# Designing a minibinder against a Ciceribacter DUF982 protein

The target is a DUF982 domain-containing protein from Ciceribacter.

Target sequence: MEDHMNELHITWCKPVIIRLPSGLTRRFDGPYEAKDFLENEWPLRRGRHRDNASRQCEAALKRIGSAEIAREAFIAAAIEADCYDTGEIAAAA

Starting minibinder: DDYYYDEEEIEDQFEDIIYILQFRMWHLWRRLRRNPTAEVAEEVVEEMEEIVETFFEVLSKILKKNKKKKQ

In silico complex, binder last:
Amino acid sequence: MEDHMNELHITWCKPVIIRLPSGLTRRFDGPYEAKDFLENEWPLRRGRHRDNASRQCEAALKRIGSAEIAREAFIAAAIEADCYDTGEIAAAA
Amino acid sequence: DDYYYDEEEIEDQFEDIIYILQFRMWHLWRRLRRNPTAEVAEEVVEEMEEIVETFFEVLSKILKKNKKKKQ
């Protein structure tokens, strides 16, 4: 039985859209992709909300924390990194 | 009725969550102040309501998980 499929299956009720400094956007449907991005590709090297989001996403993946809290933590990390724009819709694509 | 809660364990679980939600609430408030239209107000209130609902659901689960009976 593959545990990787279970982690990928955890999804948020609403995705989170991140606008990178390059101008590109990224869509995150759940804590697995969000945690991977926070750890490996995040634009800020340090941040209290980045660290908190990584912890909350990990807790959600282990099923000991709330996926929806992890979503809120990821949004807070994006705001901290100036990568979150609630007024910008992907319709510009 | 003879239950107690481990205060340190509950505080550890809440600190990160409270910090996140406070930050989100203030960000939503500043968004409304920056652009105080009826449309933005509706969006901000809806998001604030969702955050409050999420908080109470999580609080309830944390209290249930950390509930311990006295001997």

Every structure and binding outcome here is a computed prediction, with nothing measured in the lab.

## Trial 1: R24Y

For the R24Y variant, predicted binding deteriorates sharply. Arg24, on the binder's first helix, forms a salt bridge with the target's Glu72 and lies against its Ile75. With tyrosine there, the binder can no longer be placed with confidence. Arginine offers a greasy stem and a charged tip, and a stiff, neutral ring probably cannot do both jobs.

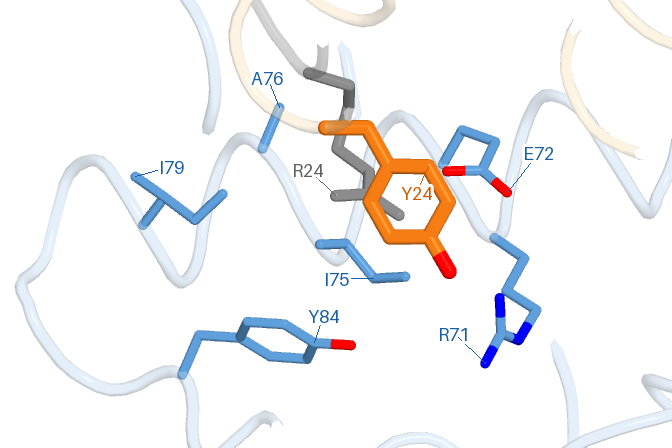
R24Y near the target's Glu72, Ile75 and Tyr84, with the old side chain in gray, the new one in orange and target residues in blue. Throughout, dashed lines are the polar contacts of just the one model drawn; only those that persist from model to model count as bonds in the text.

## Trial 2: E50D

The E50D form is predicted to perform on a par with the parent sequence, which stays in place. Glu50, on the binder's second helix, pairs with Lys14 in a target loop. The shorter aspartate keeps that salt bridge, and the binder's Glu46 now reaches the same lysine. Either acid seems to serve.

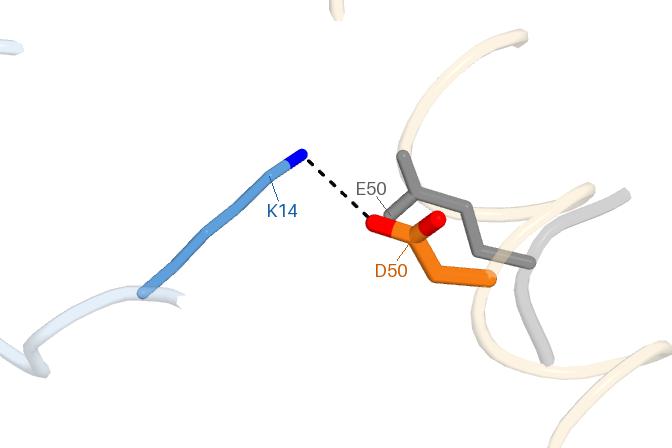
E50D beside the target's Lys14.

## Trial 3: H27R

The prediction for H27R is a large setback. His27, on the first helix, rests against the target's Ile79, whereas the arginine variant has no reliable docking position. A long, charged side chain may be hard to accommodate where a compact ring meets a hydrophobic surface.

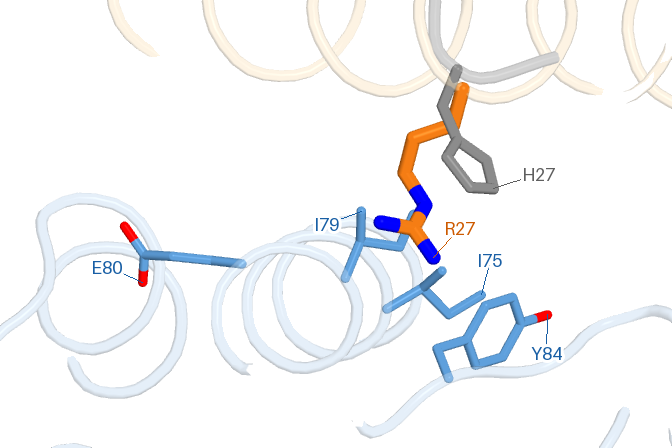
H27R laid onto the earlier pose, near the target's Ile79, Glu80 and Tyr84.

## Trial 4: I51L

So here's the deal with I51L: it is expected to bind much worse. Ile51, on the second helix, only grazes the target's Glu72, yet leucine leaves the binder's placement uncertain. So faint a contact doesn't explain the loss. The different branching might disturb how the binder's own helices fit together.

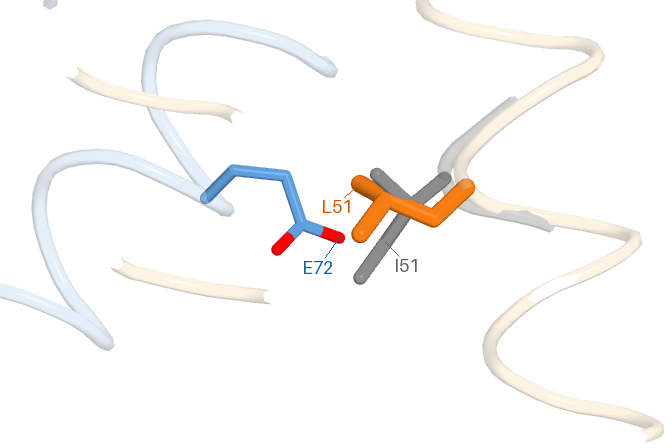
I51L laid onto the earlier pose, beside the target's Glu72.

## Trial 5: I51P+V58I

With I51P+V58I, binding probably deteriorates. On the second helix, Pro51 sits more closely against the target's Glu72 than isoleucine did, and Ile58 keeps valine's contact with the target's Ile69. The binder's Glu50 gains a salt bridge to the target's Arg71 but also approaches the like-charged Glu72.

Meanwhile the first helix loosens: Asp16 loses its backbone hydrogen bond to the target's Asn52, Ile20 leaves that same residue, and Ile17 leaves Ile69. Proline tends to distort helices and could be responsible, but the two mutations can't be separated here.

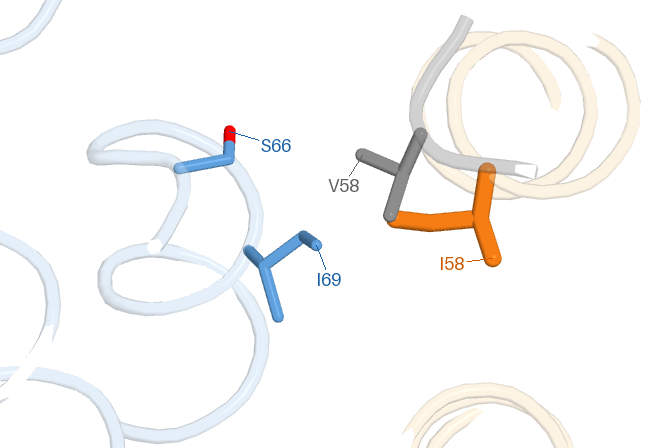
V58I near the target's Ser66 and Ile69.

## Trial 6: E57R

The E57R form performs better than the parent sequence in the predictions. Glu57, on the second helix, has no lasting contact with the target, while arginine just reaches the target's Glu68. The touch is light, so the benefit may be electrostatic, with a positive charge replacing a negative one near an acid. E57R is carried forward into the new parent sequence.

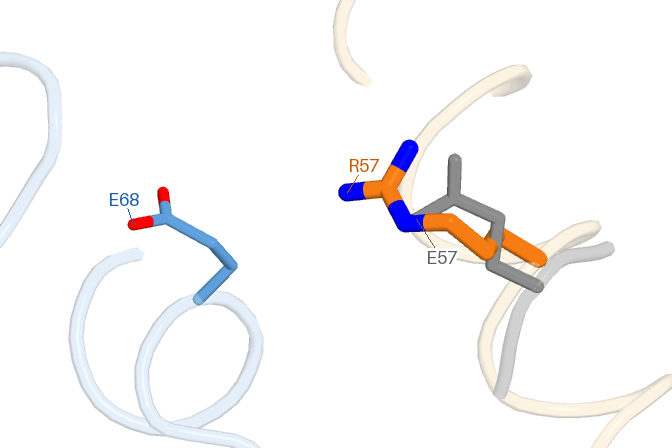
E57R beside the target's Glu68.

## Trial 7: D6S

D6S comes out as a neutral change in predicted binding. Position 6 lies in a loop near the binder's N-terminus, and neither aspartate nor serine engages the target consistently, which probably explains the indifference. The parent sequence keeps Asp6.

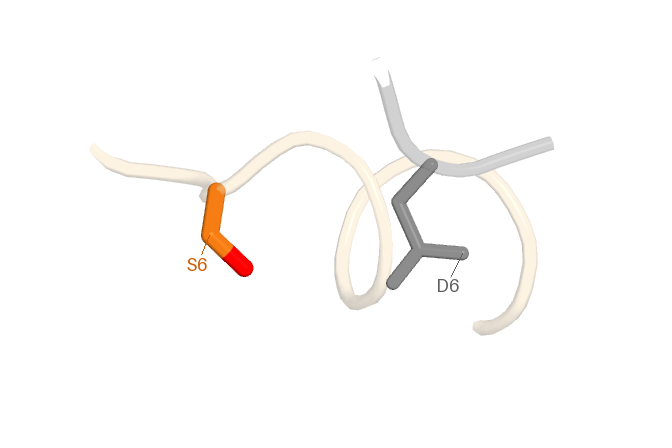
D6S with the old binder laid onto the new pose, and no target residue close enough to draw.

## Trial 8: Y19F

The Y19F variant is expected to bind about as well as the parent sequence. Tyr19, on the first helix, leans on the target's Arg48 and His49, and phenylalanine does the same. The ring appears to matter more than the hydroxyl in this pose. Tyr19 stays.

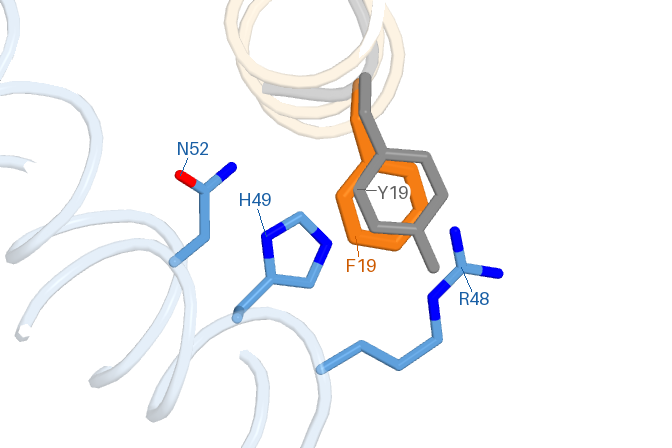
Y19F near the target's Arg48, His49 and Asn52.

## Trial 9: R24Y

For R24Y, now made on the parent sequence carrying Arg57, predicted binding again deteriorates sharply. The binder gives up Arg24's salt bridge to the target's Glu72 and its contact with Ile75, and no dependable pose emerges. The arginine gained on the second helix evidently cannot make up for this one.

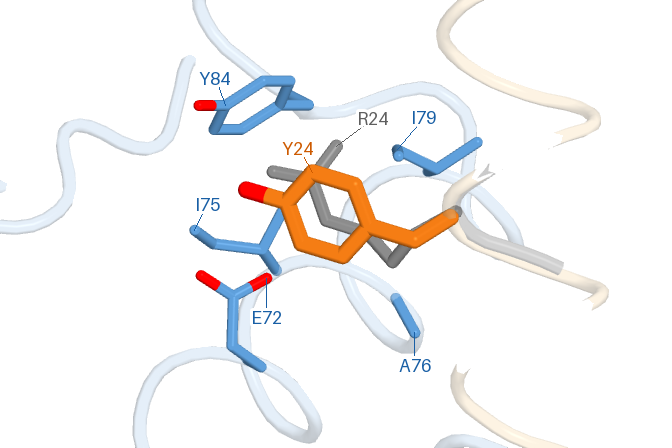
R24Y laid onto the earlier pose, near the target's Glu72, Ile75 and Ile79.

## Trial 10: I20R

The I20R form is predicted to perform far worse than the parent sequence. Ile20, on the first helix, nestles against the target's Asn52, Glu72 and Ala73. With arginine, the complex has no convincing arrangement. Despite the nearby acid, this spot probably suits a hydrophobic side chain of moderate size and cannot bury a long, charged one.

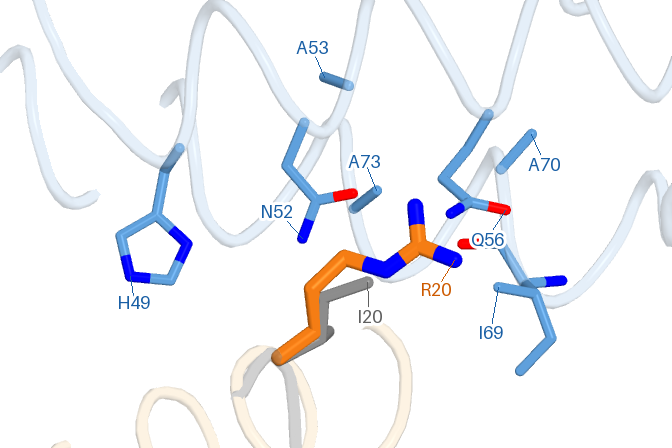
I20R laid onto the earlier pose, near the target's Asn52, Ile69 and Ala73.

## Trial 11: I20L+E50D

The prediction for I20L+E50D is a large improvement. The binder shifts on the target, with Leu20 keeping the contacts to Glu72 and Ala73 but leaving Asn52. The binder's Asp50 forms a salt bridge with the target's Arg71 in place of Lys14, though it also lies near the like-charged Glu72.

Along the first helix, Gln13 now rests on the target's Ile69 and Ile17 on its Glu72. The binder's Asp16 trades its contacts with the target's Asn52 and Arg55 for a hydrogen bond to Gln56.

Leucine's shape may favor this new seating. E50D alone was neutral, but on an earlier parent sequence, and I20L is never tried alone, so the credit belongs to the pair. Both mutations join E57R in the new parent sequence.

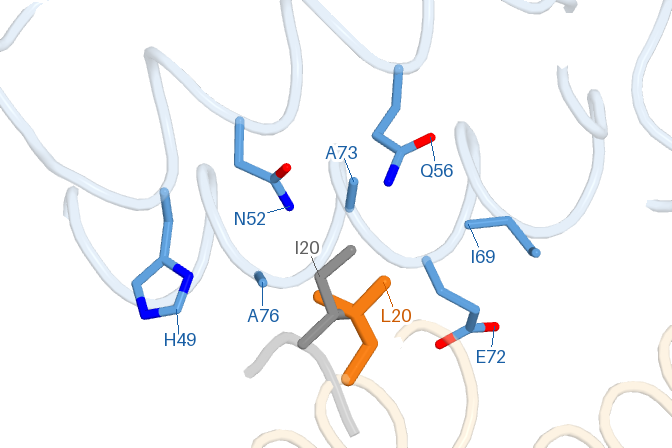
I20L near the target's Asn52, Glu72 and Ala73.

## Trial 12: Y5F+Q13G

Here's the deal with Y5F+Q13G: it is expected to bind worse. Position 5, on a binder strand, makes no consistent target contact with either ring. On the first helix, Gln13 lies against the target's Ile69, which glycine hardly reaches. Lost packing and glycine's tendency to destabilize helices are plausible causes, although a contribution from Y5F can't be excluded.

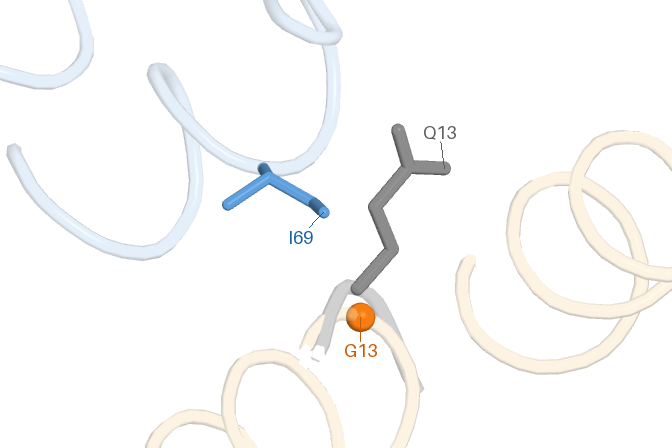
Q13G beside the target's Ile69.

## Trial 13: I62L

For the I62L variant, binding probably persists unchanged. Position 62 lies late in the second helix, where neither side chain keeps hold of the target. Exchanging similar hydrophobic residues seems harmless here, and the parent sequence retains Ile62.

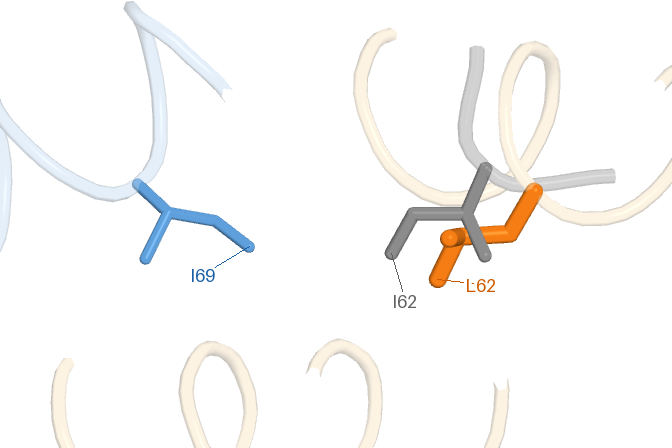
I62L with the target's Ile69.

## Trial 14: D2E+E47S

The D2E+E47S form is modelled as on a par with the parent sequence, and neither mutation is kept. Position 2, in a binder loop, stays clear of the target. Glu47, on the second helix, hydrogen-bonds to the target's Tyr84 and lies against both it and Thr86. Serine keeps the hydrogen bond but loses the packing.

Elsewhere, the binder's Arg24 and His27 settle against Tyr84, while its Thr54 leaves the target's Glu72. The surviving hydrogen bond and the new contacts may offset the losses.

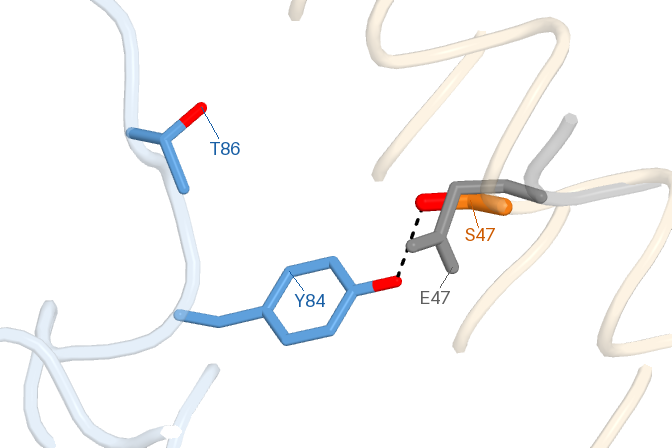
E47S near the target's Tyr84 and Thr86.

## Trial 15: T54I

The prediction for T54I is a large setback. In the parent sequence, Thr54 on the second helix sits against the target's Glu72. With isoleucine, the binder's position becomes uncertain. A bulkier side chain without a hydroxyl may fit poorly against this charged part of the target.

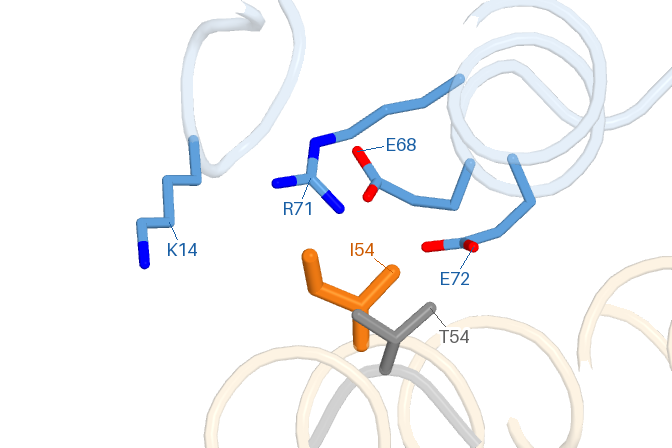
T54I laid onto the earlier pose, near the target's Glu68, Arg71 and Glu72.

## Trial 16: L21M

The L21M variant is expected to bind the target worse. Leu21, on the first helix, is another residue pressed against the target's Glu72, and methionine fails to maintain that contact. Leucine's branched end probably fills the space better than a slender, flexible chain.

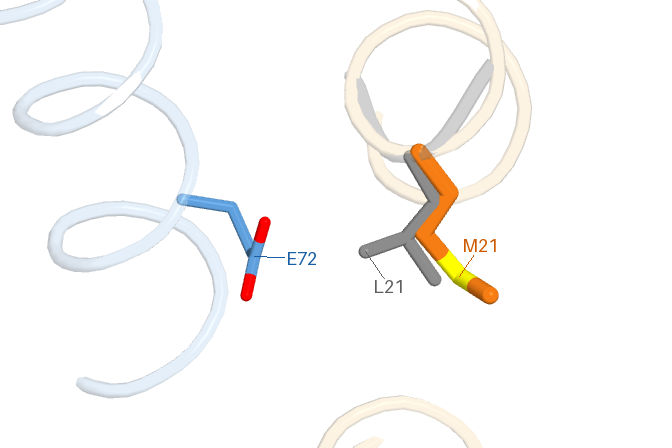
L21M beside the target's Glu72.

## Trial 17: H27M

For H27M, predicted binding deteriorates sharply. Methionine keeps His27's contact with the target's Ile79 and also reaches the target's Tyr84 and Thr86, so the contacts don't account for the result. Since arginine also fared badly, this position may prefer histidine's compact ring to a long, flexible side chain.

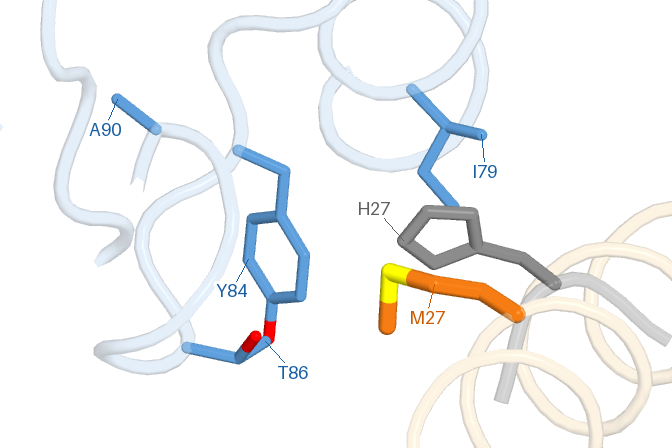
H27M near the target's Ile79, Tyr84 and Thr86.

## Trial 18: E47I

The E47I form is predicted to perform far worse than the parent sequence. Isoleucine loses Glu47's hydrogen bond to the target's Tyr84, along with the packing on Tyr84 and Thr86. The serine variant kept that bond and held its ground, which suggests that hydrogen bonding matters more here than length or charge.

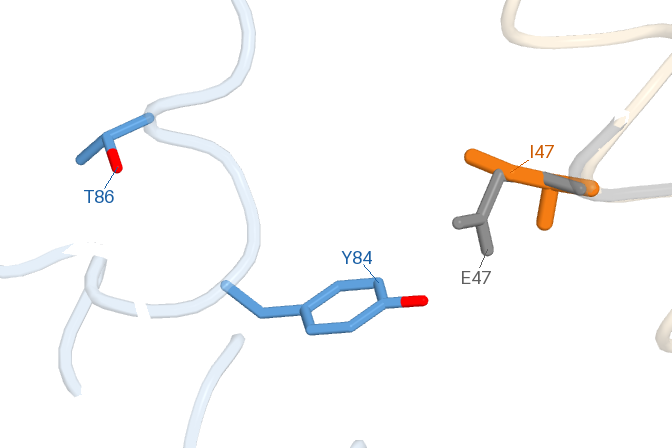
E47I near the target's Tyr84 and Thr86.

## Trial 19: R31Y+D50K

The prediction for R31Y+D50K is a large setback. On the first helix, Tyr31 rests on the target's Thr86, which arginine only brushed. On the second, Lys50 has no stable target contact, so Asp50's salt bridge to Arg71 is gone, as is its close approach to Glu72.

The binder also shifts. Its Asp16 returns from the target's Gln56 to Arg55, its Tyr19 leans on Arg48, and its His27 hydrogen-bonds to Thr86, while Gln13 leaves the target's Ile69 and Ile17 leaves Glu72. Reversing the charge opposite Arg71 is a plausible cause, but neither mutation is tested alone.

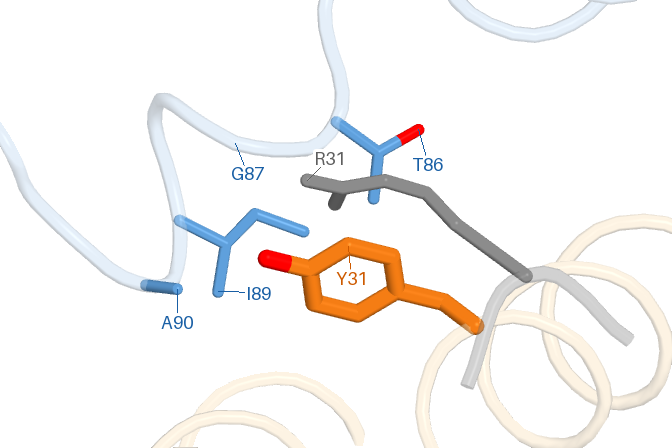
R31Y near the target's Thr86, Gly87 and Ile89.

## The final design

The best design overall comes from trial 11 and carries I20L+E50D+E57R. It is predicted to bind far better than the starting minibinder, with a confidently modelled interface.

Final sequence: DDYYYDEEEIEDQFEDIIYLLQFRMWHLWRRLRRNPTAEVAEEVVEEMEDIVETFFRVLSKILKKNKKKKQ

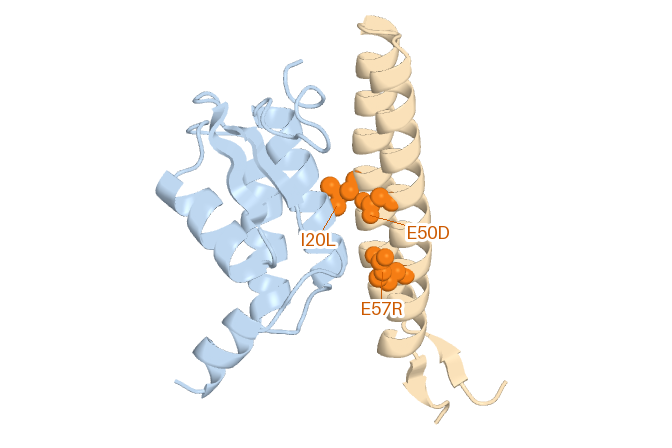
The final complex, with the target in pale blue, the binder in pale orange and the side chains that differ from the start as orange spheres.

## What this target wants from a binder

The predictions favor two helices gathered around the target's helix from Glu68 to Ile79. The target's Glu72 is the hub: the binder's Ile17, Leu20, Leu21 and Thr54 lie against it, and Arg24 pairs with its charge. The favored choices are arginine at 24, leucine at 21, a small threonine at 54 and a hydrophobic residue at 20, where leucine does best in combination with Asp50.

Along the binder's first helix, position 19 takes tyrosine or phenylalanine against the target's Arg48 and His49, and position 27 favors histidine against Ile79. Gln13 rests on the target's Ile69 and Asp16 hydrogen-bonds to Gln56. Phe23 covers the target's His49, Ala76 and Ile79, though no trial varies it.

Along the second helix, the predictions favor polar partners: a hydrogen-bonding side chain at 47 for the target's Tyr84, an acid at 50 for Arg71, and arginine at 57. In the final model, Arg57 forms a salt bridge with the target's Glu68 and lies against Cys13, while the binder's Val58 covers Ile69.

The changes to avoid, by these predictions, are arginine at 20, tyrosine at 24, methionine at 21, arginine or methionine at 27, isoleucine at 47 or 54, and leucine at 51. Glycine at 13, tyrosine at 31, lysine at 50 and proline at 51 are also suspect, although each appears only alongside another mutation. The substitutions tried at binder positions 2, 6 and 62, which lack steady target contacts, make little predicted difference.